# Mutating a helical minibinder against the acetylase RimI

A protein surface that mixes aromatic and aliphatic side chains with charged and polar ones poses a double problem: a binder must cover the greasy groups while giving the polar ones a substitute for the water they lose. The target here, ribosomal protein S18 acetylase RimI from Insolitispirillum peregrinum, presented such a surface to an 83-residue minibinder. All structures and outcomes described here were predicted by a model, and none was measured in an experiment.

Target sequence: MSVMAGHLSGKGKAFGFPSPARPAERGAILRIAGWRLRPATRKDEGFLRTLYASLRAEELRPSGWSDQARADFCTSQFDLQHADWTRRYPLAQFLVIMDGERRIGRLYVDLSSSVVRLIDIGLLPDWQGKGIGSAVLRALQERAQAVGGQVGLSVLDDNLRALALYQRAGFVVSGQTGMHWQMVWQPAPLGA

Starting binder sequence: MKNIDELFEFRLEVIKEAGFSEEEYELHKEGIKEVIKELKKEDLSEEDIEKLKRMFVRELFYGGENPEEVKEKVERLFEFFEK

Each candidate was made from, and compared with, the best design so far, called the template. Mutations always refer to the binder, and target residues are marked as such.

1. The mutation p.Phe81Tyr added a hydroxyl to a ring in binder helix 4 that had no persistent contact with the target. It was computed to be favorable, and the candidate became the template. Tyr81 also stayed off the target, while binder Arg11 gained a hydrogen bond to target Gln77 and binder Val14 left target Leu80. Any benefit was presumably indirect.

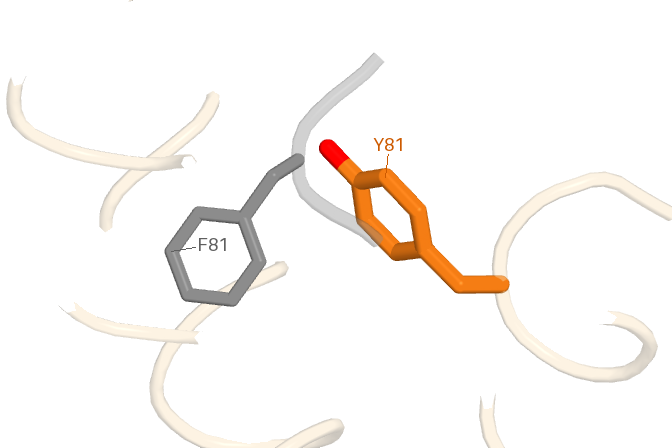
The site of p.Phe81Tyr, with the old binder laid onto the new pose, the old side chain gray and the new one orange; target residues, blue in close-ups, are too distant to appear here. These views use one predicted model apiece and draw its polar contacts as dashes; the discussion ignores those that don't recur across predictions.

2. This candidate combined p.Leu27Arg and p.Leu52Phe. Leu27 in helix 2 had only grazed target Leu8, whereas Leu52 in helix 3 had rested against target Trp65 and Phe73. The pair was predicted to be probably harmful and was not kept. Arg27 brushed target Asp79, and Phe52 met target Ser63 and Trp65 but not Phe73. Leucine may have fitted better between the aromatic rings, although neither mutation was tested alone.

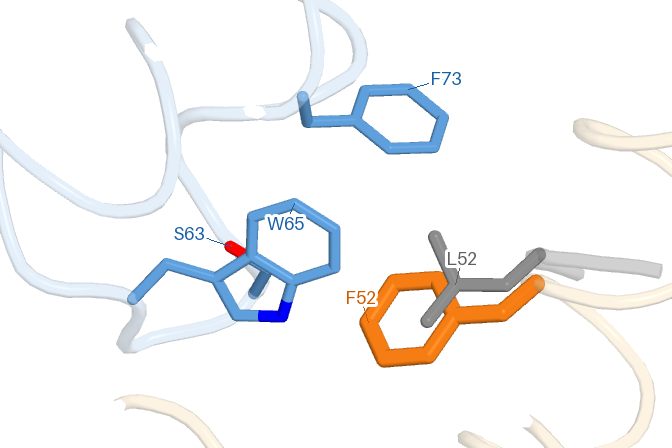
The mutation p.Leu52Phe beside target Ser63, Trp65 and Phe73.

3. In helix 3, p.Lys51Arg accompanied p.Glu59Arg. Binder Lys51 had hydrogen-bonded to the backbone of target Glu59, and the binder's own Glu59 to target Tyr52 and Gln81. The candidate came out far behind in the prediction. It could not be placed reliably on the target, so no new contacts could be read. Charge reversal at position 59 seemed a likelier cause than the conservative exchange at 51.

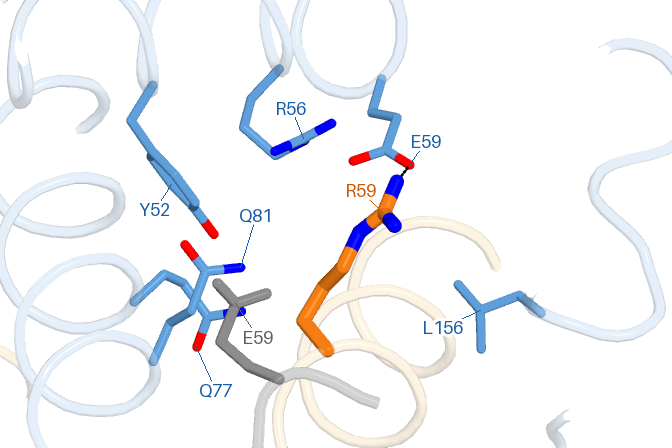
The binder mutation p.Glu59Arg with target Tyr52, Arg56, Glu59, Gln77, Gln81 and Leu156.

4. Made alone, p.Glu59Lys replaced the carboxylate that had bonded to target Tyr52 and Gln81 with a positively charged amine. This was computed to be strongly unfavorable. Again no dependable binding arrangement emerged. A cation at this position was thus enough to disrupt the model, plausibly because lysine cannot accept the hydrogen bonds that glutamate did.

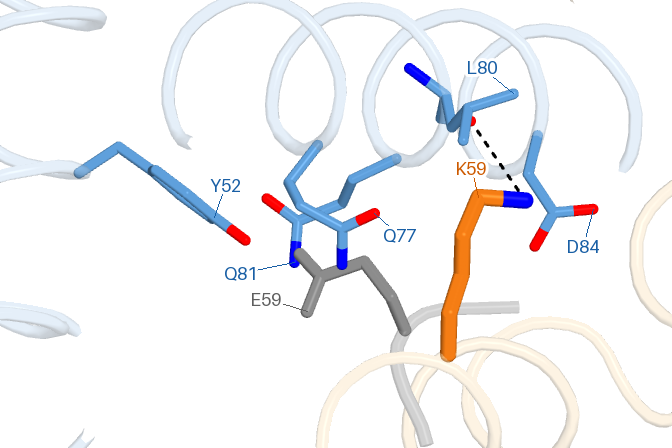
The mutation p.Glu59Lys among target Tyr52, Gln77, Leu80, Gln81 and Asp84.

5. Next came p.Leu27Trp with p.Glu42Thr. Leu27 had scarcely reached target Leu8, while Glu42, in a binder loop, had leaned on target Trp65 and bonded to the backbone of target Ser66. The pair was predicted to be harmless but no real gain, so the template stood. Trp27 lay against target Lys11 and Asp79, and the shorter Thr42 only skimmed the target loop from Gly64 to Ser66. The gain and the loss may have cancelled.

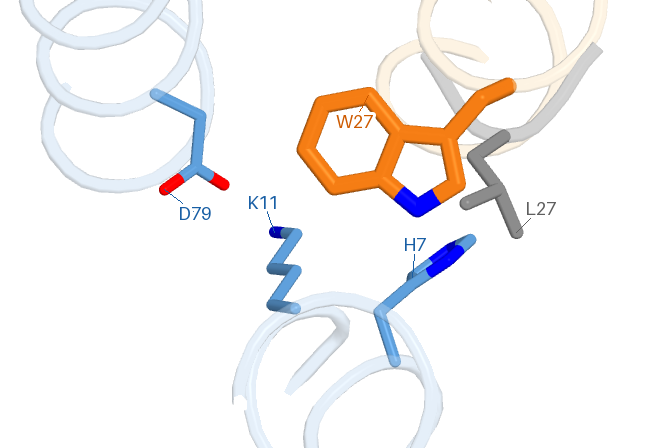
The mutation p.Leu27Trp near target His7, Lys11 and Asp79.

6. With p.Asp48Phe, an aromatic ring replaced a helix 3 acid that had made only glancing contact with target Pro62. The candidate came out about level in the prediction and was not adopted. Phe48 settled against target Pro62 and Ser63, but the binder shifted, separating its Ile15 from target Leu80 and its Val74 from target Gly178. New packing apparently came at the price of old.

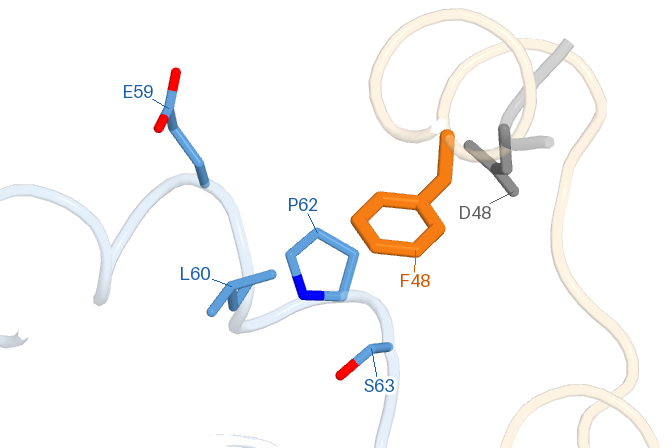
The mutation p.Asp48Phe with target Glu59, Leu60, Pro62 and Ser63, the old binder laid onto the new pose.

7. The mutations p.Glu59Gln and p.Pro67Glu were made together. Binder Glu59 had bonded to target Tyr52 and Gln81, and Pro67 in helix 4 had touched target Thr177. The modelled interface deteriorated. Gln59 kept the bond to target Tyr52 but lost that to Gln81, while Glu67 bonded to target His180 and the backbone of target Met179. Together with the earlier substitutions at 59, this suggested a preference for a carboxylate there, though losing the rigid proline could also have mattered.

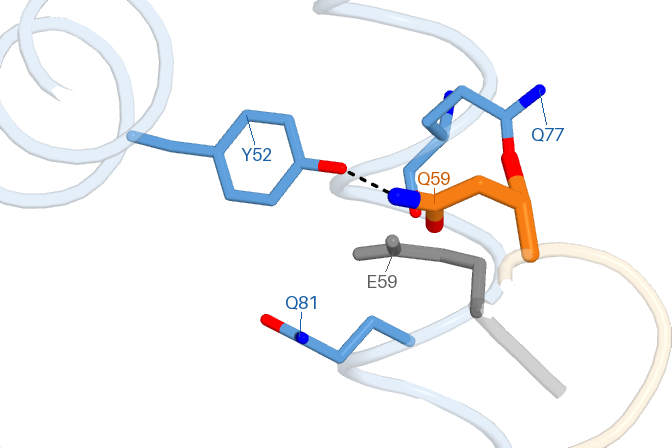
The mutation p.Glu59Gln with target Tyr52, Gln77 and Gln81.

8. In helix 2, p.Val35Leu lengthened a side chain that had sat against target Asp72 and Phe73. It was predicted to be harmful. Leu35 contacted target Trp65 and Phe73, the binder moved, and its Val74 parted from target Gly178. Even an extra methylene was perhaps too much to accommodate without displacing the binder.

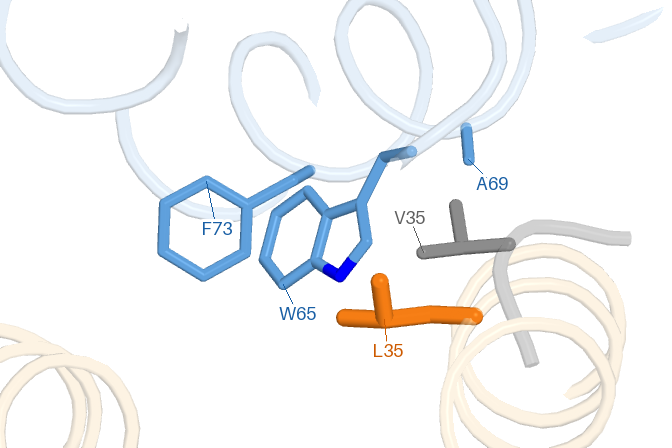
The mutation p.Val35Leu with target Trp65, Ala69 and Phe73, the old binder superposed on the new pose.

9. This candidate carried p.Arg11Met and p.His28Asn. Arg11 in helix 1 had bonded to target Ser76 and Gln77 and touched target Leu80; His28 in helix 2 had covered target Asp79 and Leu80. The prediction put it behind the template. Met11 reached target Phe73 without replacing the hydrogen bonds, and Asn28 retained only target Leu80. Either the lost polar bonds or the smaller side chain at 28 could have been responsible.

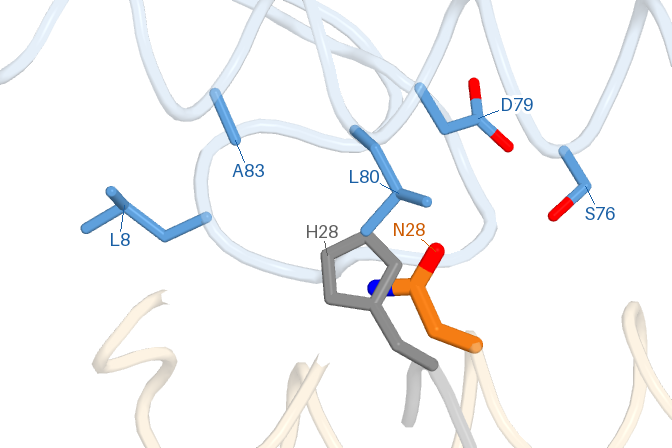
The mutation p.His28Asn with target Leu8, Ser76, Asp79, Leu80 and Ala83.

10. The mutations p.Glu24Arg and p.Glu34Lys reversed charges on helix 2, where Glu24 had just reached target Lys11 and Glu34 had just reached target Asp72. The combination was computed to be highly unfavorable. No trustworthy placement of the binder resulted. Such marginal contacts did not explain so large an effect, although altered overall charge or helix stability might have contributed.

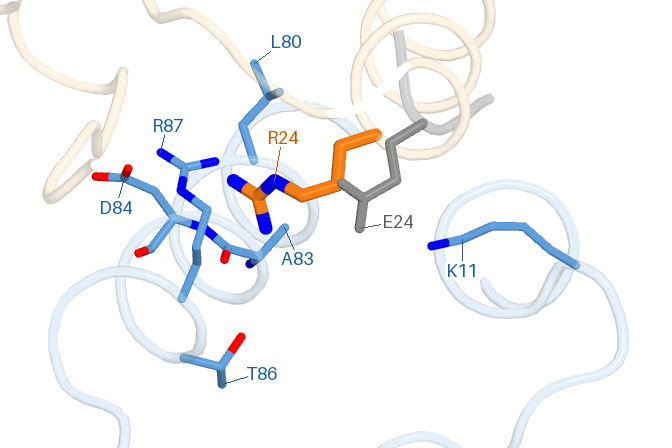
The mutation p.Glu24Arg, laid onto the earlier design's pose, with target residues including Lys11, Asp84 and Arg87.

11. Here p.Arg11Gln was paired with p.Tyr62Ser. Arg11 had bonded to target Ser76 and Gln77, and Tyr62, in the loop after helix 3, had lain against target Trp85 and His180. The modelled interface improved, and both mutations entered the template. Gln11 only brushed target Gln77. Ser62 stayed against target His180 and formed backbone hydrogen bonds with target Ser154, Thr177 and Gln182. The small residue may have let the loop approach the target's strands, though its contribution was not isolated. Arginine at 11 was evidently dispensable in this setting.

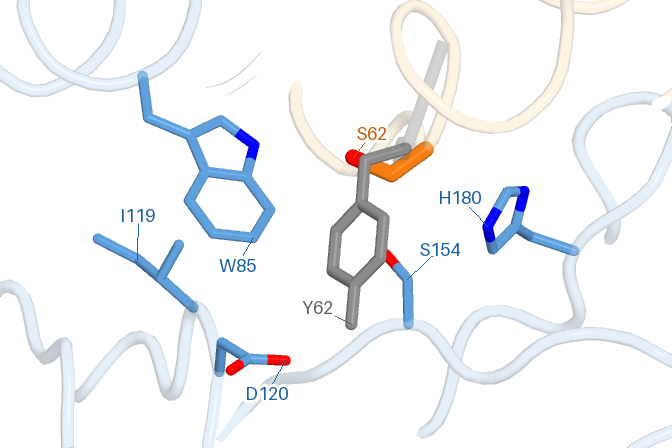
The mutation p.Tyr62Ser with target Trp85, Ile119, Asp120, Ser154 and His180.

12. The next candidate joined p.Asp43Asn to p.Lys51Met. Loop residue Asp43 had no lasting target contact, and Lys51 had bonded to the backbone of target Glu59. It came out far ahead in the prediction and became the template. Asn43 remained off the interface, Met51 packed against target Trp65, and binder Lys71 gained contact with target Thr177. A flexible, nonpolar methionine suits an indole ring and offered the more direct explanation, but an effect of neutralizing position 43 could not be excluded.

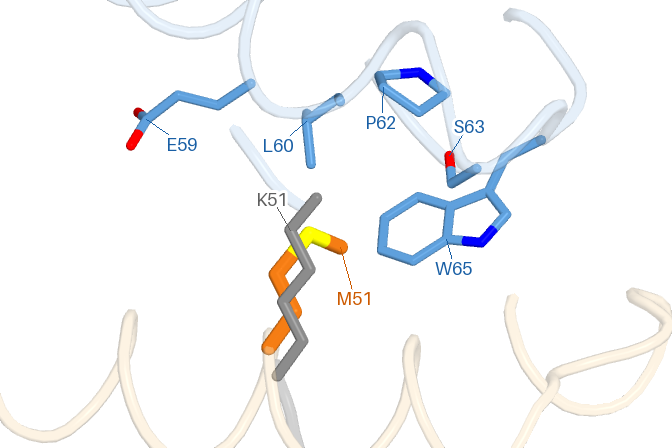
The mutation p.Lys51Met with target Glu59, Leu60, Pro62, Ser63 and Trp65.

13. The mutation p.Leu27Arg returned, now with p.Gly64Pro. In this template Leu27 had rested on target Lys11, and loop residue Gly64 had lightly touched target Arg88, Arg117 and Gln182. The pair was computed to be unfavorable. Arg27 lay near the like charge of target Lys13, Pro64 met target Arg117, and binder Met51 lost target Trp65. Charge repulsion and a stiffened loop were both plausible causes.

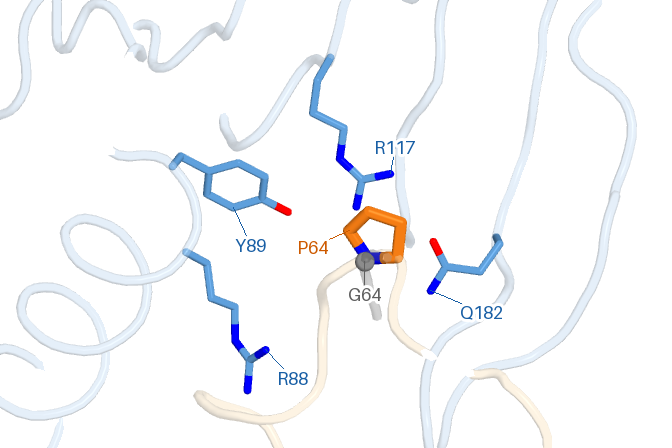
The mutation p.Gly64Pro with target Arg88, Tyr89, Arg117 and Gln182.

14. Together, p.Ile15Ala and p.Asp48Leu altered helices 1 and 3, where Ile15 had contacted target Leu80 and Asp48 had contacted target Ser63. The modelled interface deteriorated sharply. Ala15 made no steady contact, although Leu48 reached target Ser63 and Trp65. Because phenylalanine at 48 had been tolerated in an earlier template, suspicion fell mainly on the hydrophobic bulk removed at 15, without proof.

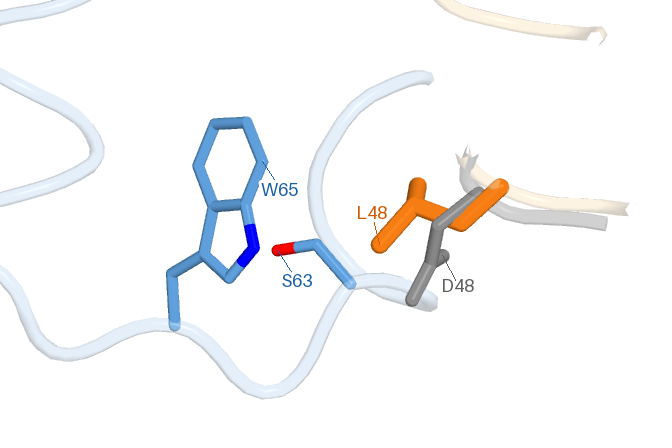
The mutation p.Asp48Leu beside target Ser63 and Trp65.

15. In helix 2, p.Ile32Arg introduced a long, charged side chain where isoleucine had hardly contacted target Ser76. It was predicted to be very harmful. Arg32 formed hydrogen bonds to target Ser76 and Gln77, while binder Lys71 lost target Thr177. The new bonds did not explain the result; possibly isoleucine had supported the binder's own core, or the charge was costly to bury.

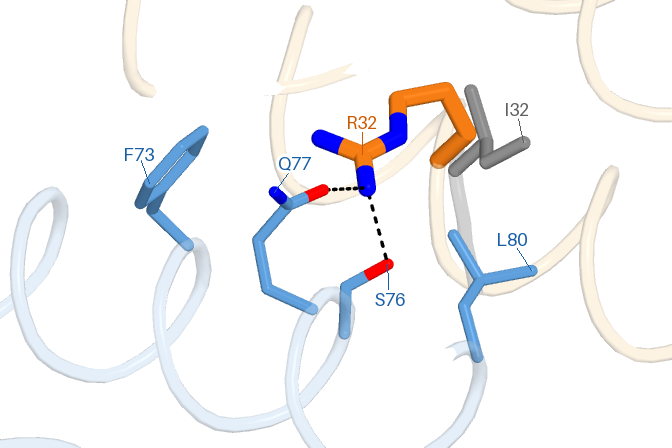
The mutation p.Ile32Arg with target Phe73, Ser76, Gln77 and Leu80.

The best design overall was candidate 12, carrying p.Arg11Gln, p.Asp43Asn, p.Lys51Met, p.Tyr62Ser and p.Phe81Tyr. It came out far ahead of the starting binder in the prediction, and its interface was modelled with confidence.

Final binder sequence: MKNIDELFEFQLEVIKEAGFSEEEYELHKEGIKEVIKELKKENLSEEDIEMLKRMFVRELFSGGENPEEVKEKVERLFEFYEK

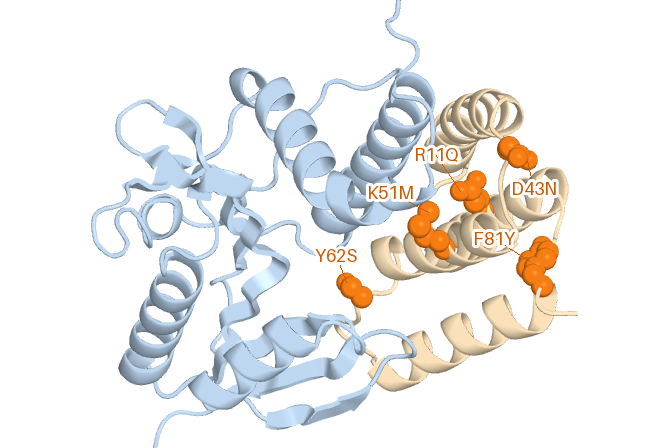
The whole final complex, with the target pale blue, the binder pale orange and the side chains that differ from the start as orange spheres.

The predictions favored nonpolar cover for target Trp65 and Phe73, supplied by binder Val35, Leu39, Met51, Leu52 and Met55, and for target Leu80, supplied by binder Ile15, Phe20, Phe56 and Leu60. Binder Val57 and Phe78 similarly covered target Met179. Among polar groups, the favored arrangement had glutamate at binder position 59, bonded to target Tyr52 and Gln81, and a small serine at 62, with backbone bonds to the target's strands.

The predictions disfavored a positive charge at binder position 59 or 32, joint charge reversal at 24 and 34, and leucine in place of Val35. Less certainly, since these mutations had partners, they argued against trimming Ile15 or His28, enlarging Leu52, or placing arginine at 27 or proline at 64. Added contacts alone did not ensure a better modelled interface.